Engineer: How does a nanobody grip a mostly nonpolar patch of helix, with an aspartate in a loop alongside? That is the problem at this site on a YCII-related domain-containing protein from Duganella guangzhouensis.

The target is: MTRVTFLARRSVMPTTKYVLFYKPDPAAFPKAGALFPSHVAHFSAFREQGRLISFGAFADLVGHGSMGIFPSKADAEEFVKNDPFVKEGIVATHEIREWTDSVG

The starting nanobody is: QVQLQESGGGLVQAGGSLRLSCAASGSILIFNILGWYRQAPGKLRELVAAISRRGSTVYADSVKGRFTISRDNAKNTVYLQMNSLKAEDTAVYYCNAFRYIGLRLDLYWGQGTQVTVSS

In silico complex, binder last:
Amino acid sequence: MTRVTFLARRSVMPTTKYVLFYKPDPAAFPKAGALFPSHVAHFSAFREQGRLISFGAFADLVGHGSMGIFPSKADAEEFVKNDPFVKEGIVATHEIREWTDSVG
Amino acid sequence: QVQLQESGGGLVQAGGSLRLSCAASGSILIFNILGWYRQAPGKLRELVAAISRRGSTVYADSVKGRFTISRDNAKNTVYLQMNSLKAEDTAVYYCNAFRYIGLRLDLYWGQGTQVTVSS
């Protein structure tokens, strides 16, 4: 029995995730209040279906926006496609980056 | 419940300056974004400038270099310094605050202050 075998098997299991970054358009913020419940319903449904790992806003919404973590690129892409905040221009631009999650 | 009150509007000659103030009834540190929007007759409300809690700013292209947004956290006040005013700047100016609380997004609006720029 070796120390490496014991530690390596139970510590971490790296996975590939996909991080969606949203950059908001503050000019569209007058619409955000009315649309927010549908945005919540959207990410809540993805979460419940196991298609969204985490979603939230940075403290500096103007400079840094918001982000979500997804188990697949297809889930991130479908999330963007159907998000009321994207459809109605609350989100100005988005970017999806492949991310190696070192801990699992 | 936070209230926002604008002041400093009025009649000014083209090329002149005005300073708008937006006084909050409570701490402005709770807001993620504070901003100024304007609405001219027959037009949609449009962004003029916004400032984050961390100090990041954004300006509409039409006002860049002429207008400056700032905040004074101790006075719970947001300012819009407007220089080199043009007739097309004539509008009602509204202060706005945005607060995100996980599953709730709160938007606060002032009642507006009229800015009129004459030739």

Analyst: Every structure and binding outcome here comes from computed models of the complex, not from measurement. Numbering runs sequentially along each chain and follows no antibody scheme.

At the start, binder Ile33 and Phe98 lie against target Phe29 and Leu61. In CDR2, Ser52 and Ser56 hydrogen-bond to target Asp60, while CDR3 reaches target Phe36 and Phe43. The framework covers target Pro26, Ala27 and Pro30.

Engineer: Call the best design so far the template. Does it bind less or more avidly with serine 52 to tyrosine, serine 56 to alanine, phenylalanine 98 to glycine and leucine 105 to arginine?

Analyst: Far less avidly, by prediction, so the template stays. The variant cannot be placed reliably, leaving its contacts unknown. The edits remove the serines that bond to target Asp60 and the nonpolar side chains lying on target Phe29 and Phe36, but no single loss can be blamed.

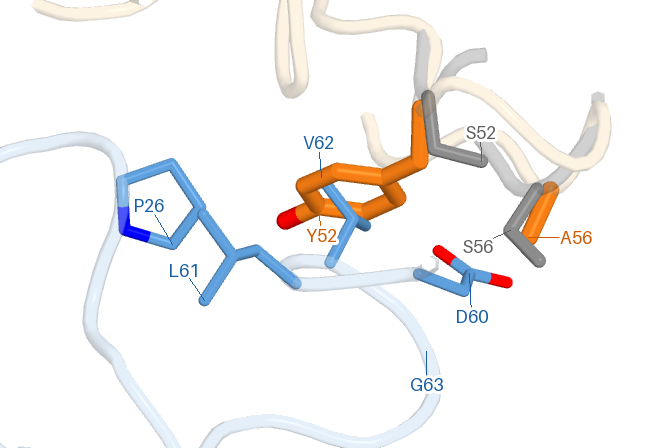
Serine 52 to tyrosine and serine 56 to alanine are laid onto the earlier pose, with old side chains gray, new ones orange, and target Pro26, Asp60, Leu61, Val62 and Gly63 blue. Here and below, any dashes link polar atoms that lie close in one sampled model; the text goes by what most predictions agree on, which may be fewer bonds.

Engineer: Is binding worse or better with arginine 54 to leucine, serine 56 to threonine, leucine 105 to phenylalanine and leucine 107 to glutamine?

Analyst: Far better in the prediction, and this variant becomes the template. Leu54 keeps the contact with target Asp60 and adds Ala59. Thr56 preserves the hydrogen bond while reaching target Gly63. Phe105 covers target Gly33 as well as Ala32 and Phe36, and Gln107 rests on target Pro30, which leucine only grazed. Fuller packing probably helps, though the credit belongs to the group.

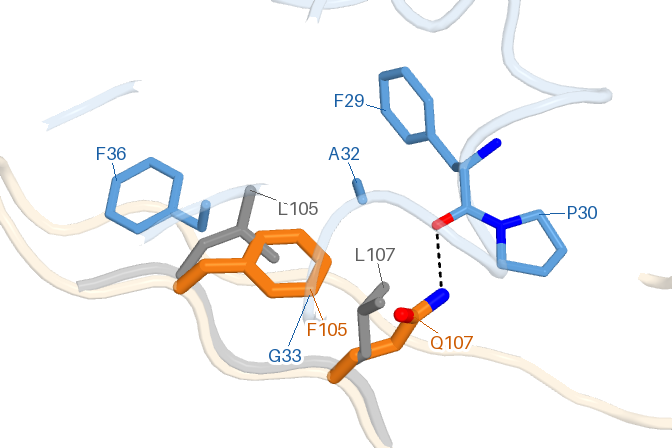
Leucine 105 to phenylalanine and leucine 107 to glutamine are shown with target Phe29, Pro30, Ala32, Gly33 and Phe36.

Engineer: Is complex formation favoured or disfavoured by glutamine 107 to lysine?

Analyst: Disfavoured, as modelled, so glutamine stays. Lysine trades packing against target Pro30 for a hydrogen bond to its backbone. That bond may not repay the cost of drawing a charged group partly out of water.

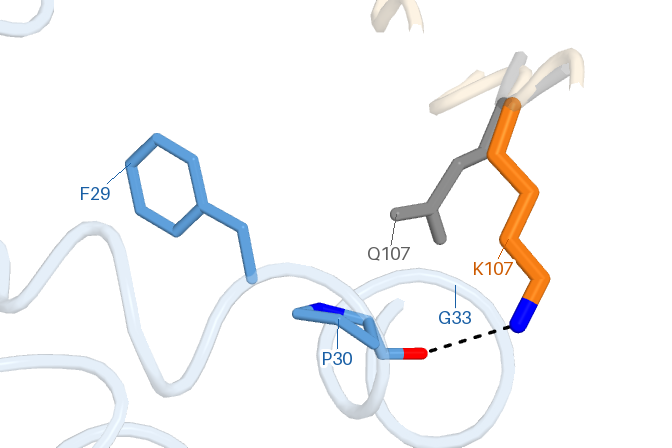
Glutamine 107 to lysine is shown with target Phe29, Pro30 and Gly33.

Engineer: Would glutamine 107 to histidine be worth keeping?

Analyst: No, predicted binding declines. Histidine retains the contact with target Pro30, lies against Phe29 and bonds to that residue's backbone. These look like gains, so the contacts do not explain the result.

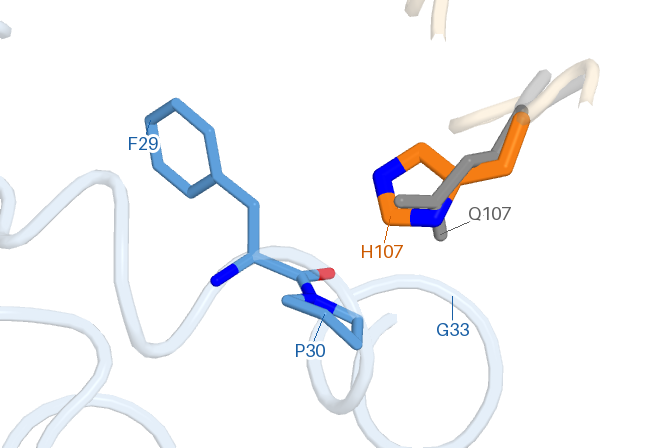
Glutamine 107 to histidine appears beside target Phe29, Pro30 and Gly33.

Engineer: Take arginine 53 to lysine, phenylalanine 98 to tyrosine, glycine 102 to lysine and phenylalanine 105 to glycine. Is that set favourable or unfavourable?

Analyst: Strongly unfavourable for computed binding, and it is dropped. Gly105 only skims target Gly33 and Phe36, where the ring used to sit, and Tyr98 shifts from target Phe29 to Ala32 and Leu61. Positions 53 and 102 have little contact before or after. Losing nonpolar cover at 105 is a plausible cause, but it is not isolated.

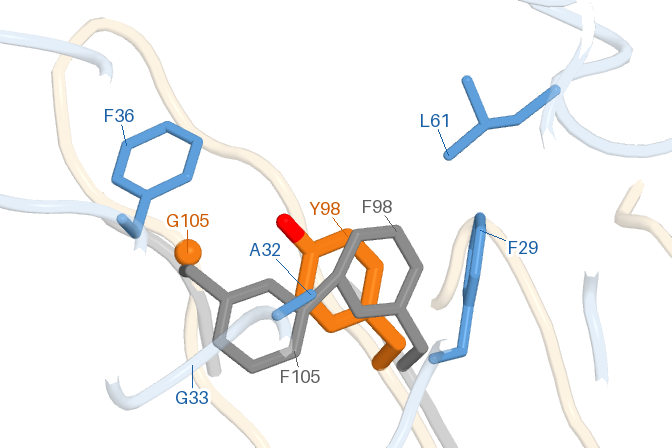
Phenylalanine 98 to tyrosine and phenylalanine 105 to glycine are shown with target Phe29, Ala32, Gly33, Phe36 and Leu61.

Engineer: Does the arginine 104 to glutamate variant bind less or more avidly?

Analyst: About equally avidly in the models, so the template keeps arginine. Either side chain merely brushes target Phe36, which may be why reversing the charge matters so little.

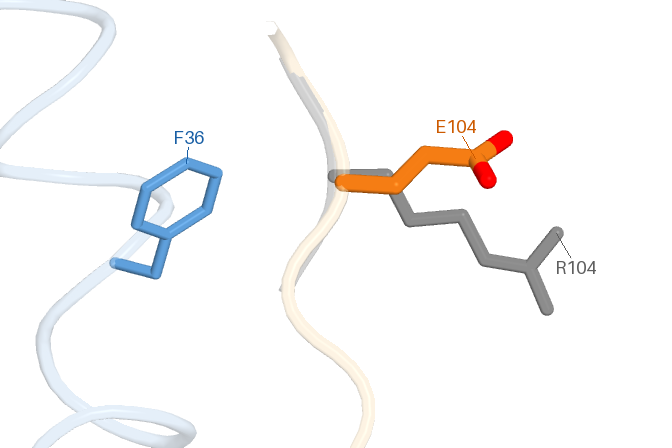
Arginine 104 to glutamate appears beside target Phe36.

Engineer: Is binding worse or better with isoleucine 33 to phenylalanine?

Analyst: Neither; it is predicted to be about the same, and isoleucine stays. The ring keeps target Phe29 and Val62 while giving up Leu61 for Pro26, apparently an even exchange of nonpolar contact.

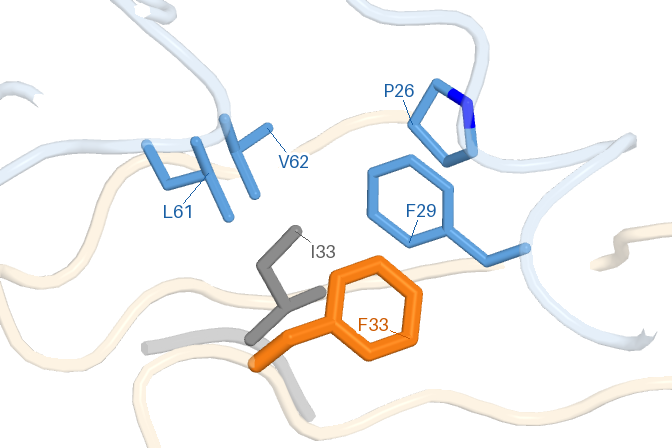
Isoleucine 33 to phenylalanine is shown with target Pro26, Phe29, Leu61 and Val62.

Engineer: Does isoleucine 33 to valine favour or disfavour the complex?

Analyst: It favours it, by prediction, and Val33 enters the template. Both residues meet target Phe29, Leu61 and Val62, so the contacts offer no clear reason. Valine is similarly branched but a carbon smaller, and may fit that cluster more comfortably.

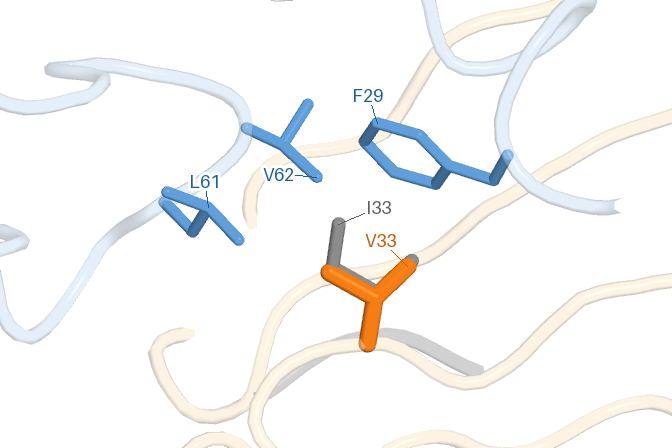
Isoleucine 33 to valine is shown with target Phe29, Leu61 and Val62.

Engineer: If glutamine 107 to tyrosine were adopted, would it be worth keeping?

Analyst: No, modelled binding falls. In the current template, Gln107 hydrogen-bonds to the backbone of target Phe29. Tyrosine loses that bond and lies on target Gly33 instead. Its rigid ring may suit this spot less well than a slim, flexible amide.

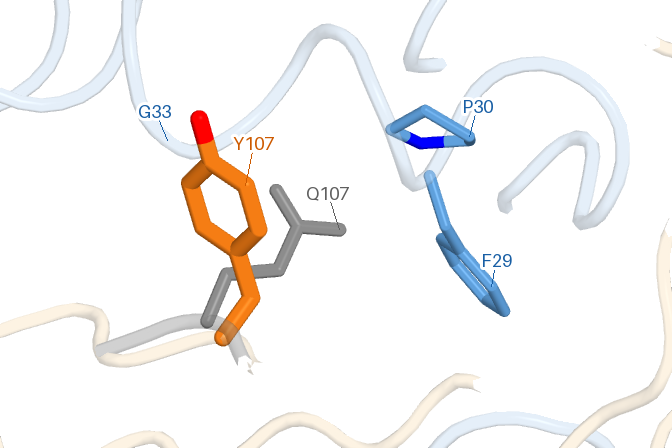
Glutamine 107 to tyrosine appears beside target Phe29, Pro30 and Gly33.

Engineer: State whether this set is favourable or unfavourable: isoleucine 51 to tryptophan, leucine 54 to glutamine, valine 58 to tyrosine and leucine 103 to tyrosine.

Analyst: Unfavourable in the prediction, so none is kept. Gln54 loses target Asp60, Tyr58 loses target Val62, and Trp51 finds no lasting contact where isoleucine had a faint one. Tyr103 only grazes target Phe36 and Val40, whereas leucine sat against Val40 and Phe43. Elsewhere, binder Ser52 gains a bond to the backbone of target Val62, but binder Gln107 loses its backbone bond. Thinner packing in several places may account for the decline.

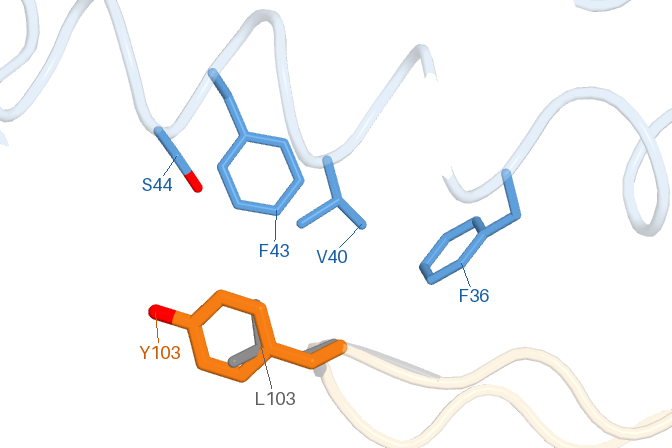
Leucine 103 to tyrosine is shown with target Phe36, Val40, Phe43 and Ser44.

Engineer: Does the phenylalanine 105 to isoleucine variant bind less or more avidly?

Analyst: More avidly, as computed, and it becomes the template. Ile105 holds target Ala32 and Phe36 but releases Gly33. Meanwhile, binder Asn32 settles against target Leu61, and binder Phe98 against target Ala32. The smaller side chain may let its neighbours approach more closely.

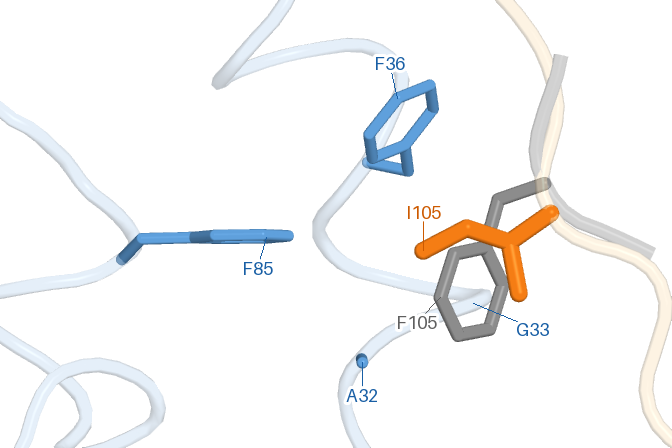
Phenylalanine 105 to isoleucine is shown with target Ala32, Gly33, Phe36 and Phe85.

Engineer: On this template, is binding worse or better with glutamine 107 to tyrosine?

Analyst: Far worse, the models predict, so glutamine remains. Here tyrosine keeps the backbone bond to target Phe29 and spreads over Phe29, Pro30, Ala32 and Gly33, while binder Phe98 loses target Ala32. A missing hydrogen bond therefore cannot explain both tyrosine results. The ring's bulk may disturb how CDR3 sits.

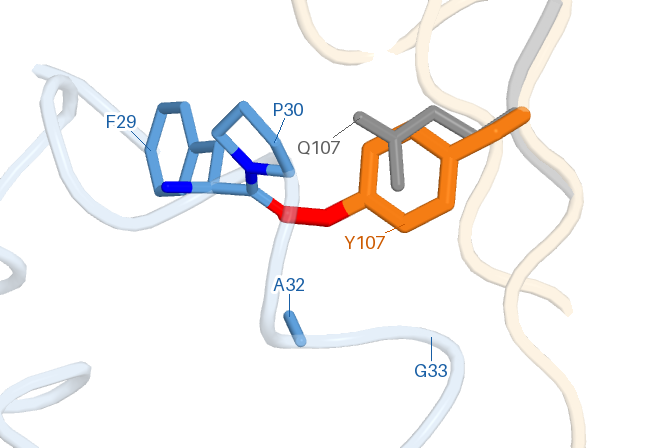
Glutamine 107 to tyrosine is shown with target Phe29, Pro30, Ala32 and Gly33.

Engineer: Is complex formation favoured or disfavoured by valine 33 to isoleucine?

Analyst: Disfavoured, by prediction, and valine stays. Position 33 still touches target Phe29, Leu61 and Val62, but binder Phe98 again loses target Ala32. The extra carbon may hinder packing nearby.

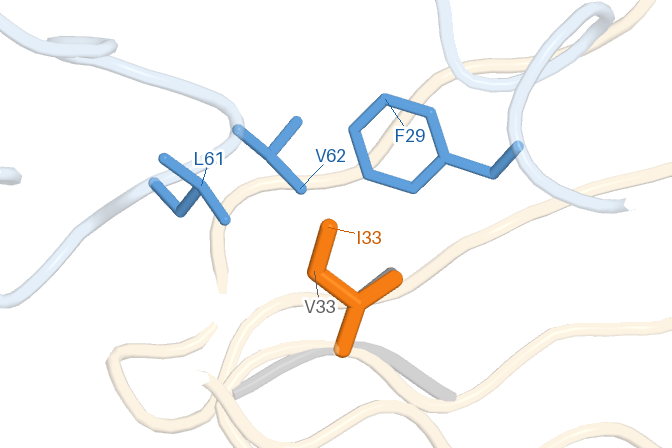
Valine 33 to isoleucine appears beside target Phe29, Leu61 and Val62.

Engineer: Would tyrosine 100 to isoleucine be worth keeping?

Analyst: Yes, predicted binding improves, and Ile100 joins the template. Tyrosine rested on target Phe36 and Ala57, while isoleucine only brushes those and Leu61. However, binder Ile105 now reaches target Gly33, so the benefit may be indirect, through a better seated loop.

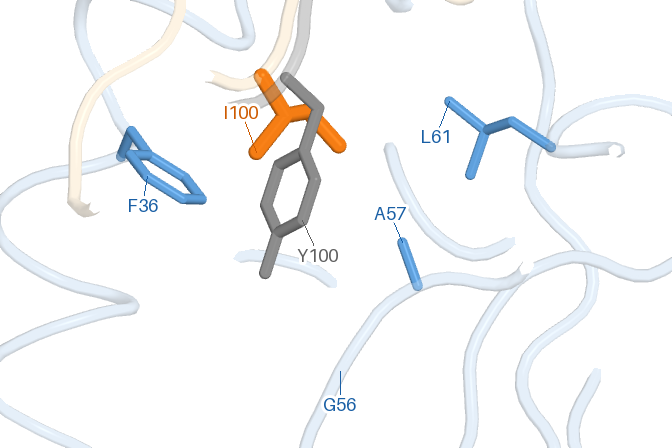
Tyrosine 100 to isoleucine is shown with target Phe36, Gly56, Ala57 and Leu61.

Engineer: Is asparagine 32 to isoleucine favourable or unfavourable?

Analyst: Very unfavourable for modelled binding, so asparagine stays. Isoleucine presses against target Leu61, which asparagine only grazes in this template. That added contact does not explain the loss; perhaps asparagine supports the shape of CDR1.

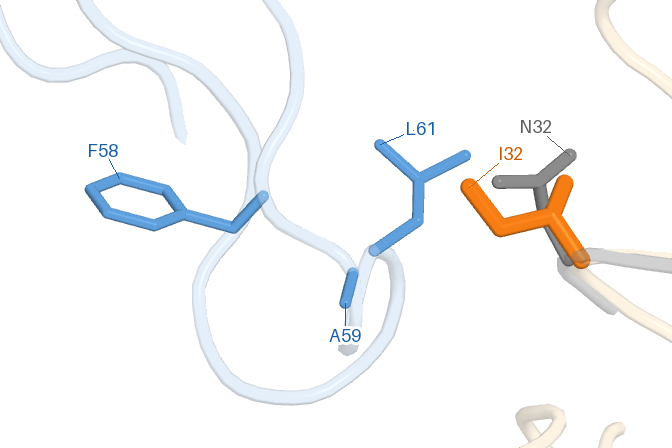
Asparagine 32 to isoleucine is shown with target Phe58, Ala59 and Leu61.

Engineer: Does the leucine 54 to glycine variant bind less or more avidly?

Analyst: Less avidly in the prediction, and leucine is retained. It lies across target Ala59 and Asp60, whereas glycine scarcely reaches Asp60. The lost packing probably matters, and glycine may also loosen CDR2.

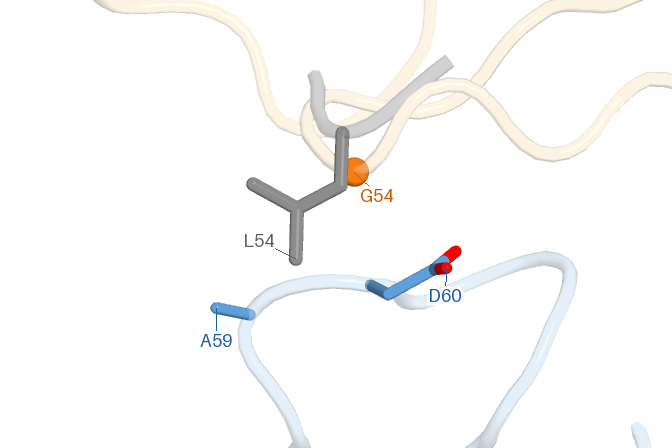
Leucine 54 to glycine appears beside target Ala59 and Asp60.

Engineer: Is binding worse or better with valine 33 to phenylalanine, leucine 103 to methionine, arginine 104 to tyrosine and isoleucine 105 to histidine?

Analyst: Far worse, as computed, so the template stands. Binder Phe33 exchanges target Leu61 for Pro26, and Met103 loses target Phe43. His105 bonds to the backbone of target Gly33 but loses Ala32, while position 104 stays marginal. Binder Ile100 gains target Phe36, yet binder Phe98 leaves target Phe29 and Ala32. The nonpolar core seems disrupted, though no one edit can be singled out.

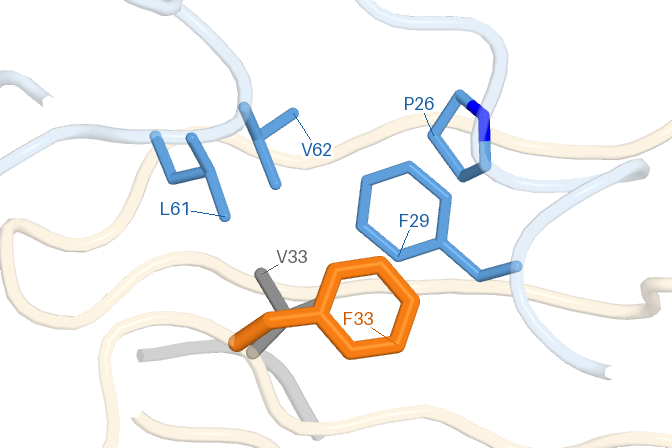
Valine 33 to phenylalanine is shown with target Pro26, Phe29, Leu61 and Val62.

Engineer: Which design is best overall?

Analyst: The template carrying Val33, Leu54, Thr56, Ile100, Ile105 and Gln107. It is predicted to bind far better than the start, with a confidently modelled interface.

Its sequence is: QVQLQESGGGLVQAGGSLRLSCAASGSILIFNVLGWYRQAPGKLRELVAAISRLGTTVYADSVKGRFTISRDNAKNTVYLQMNSLKAEDTAVYYCNAFRIIGLRIDQYWGQGTQVTVSS

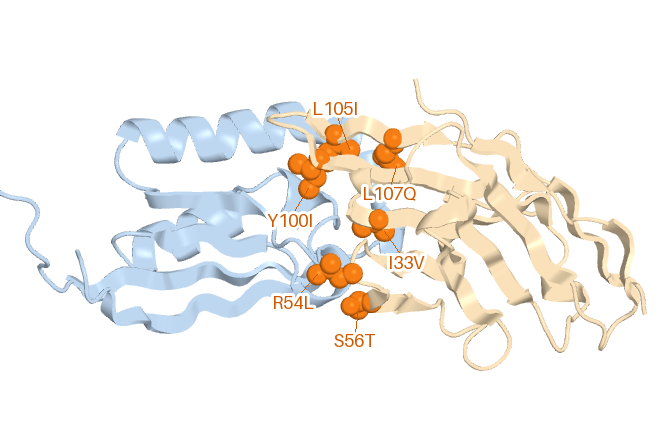
The whole final complex is shown with the target pale blue, the binder pale orange and the side chains that differ from the start as orange spheres.

Engineer: What does this target want from a binder?

Analyst: The predictions favour nonpolar side chains of well-matched size: Val33 against target Phe29, Leu61 and Val62, Ile105 against target Ala32, Gly33 and Phe36, and isoleucine over tyrosine at 100. Binder Phe98 covers target Phe29, Ala32 and Leu61, and binder Leu103 covers target Val40 and Phe43, though neither is varied alone.

Around target Asp60, the favoured design offers hydroxyls from Ser52 and Thr56, with Leu54 packing alongside. Its Gln107 supplies a neutral amide for the backbone of target Phe29. Framework Tyr37, Leu47, Val58 and Trp109 complete the interface around target Pro26 and Pro30.

The predictions argue against lysine, histidine or tyrosine at binder position 107, isoleucine at 32 and glycine at 54. Arginine, glycine and histidine at 105 are suspect, but appear only alongside other edits. An extra contact or hydrogen bond does not by itself improve predicted binding here, so check what each edit does to its neighbours' packing.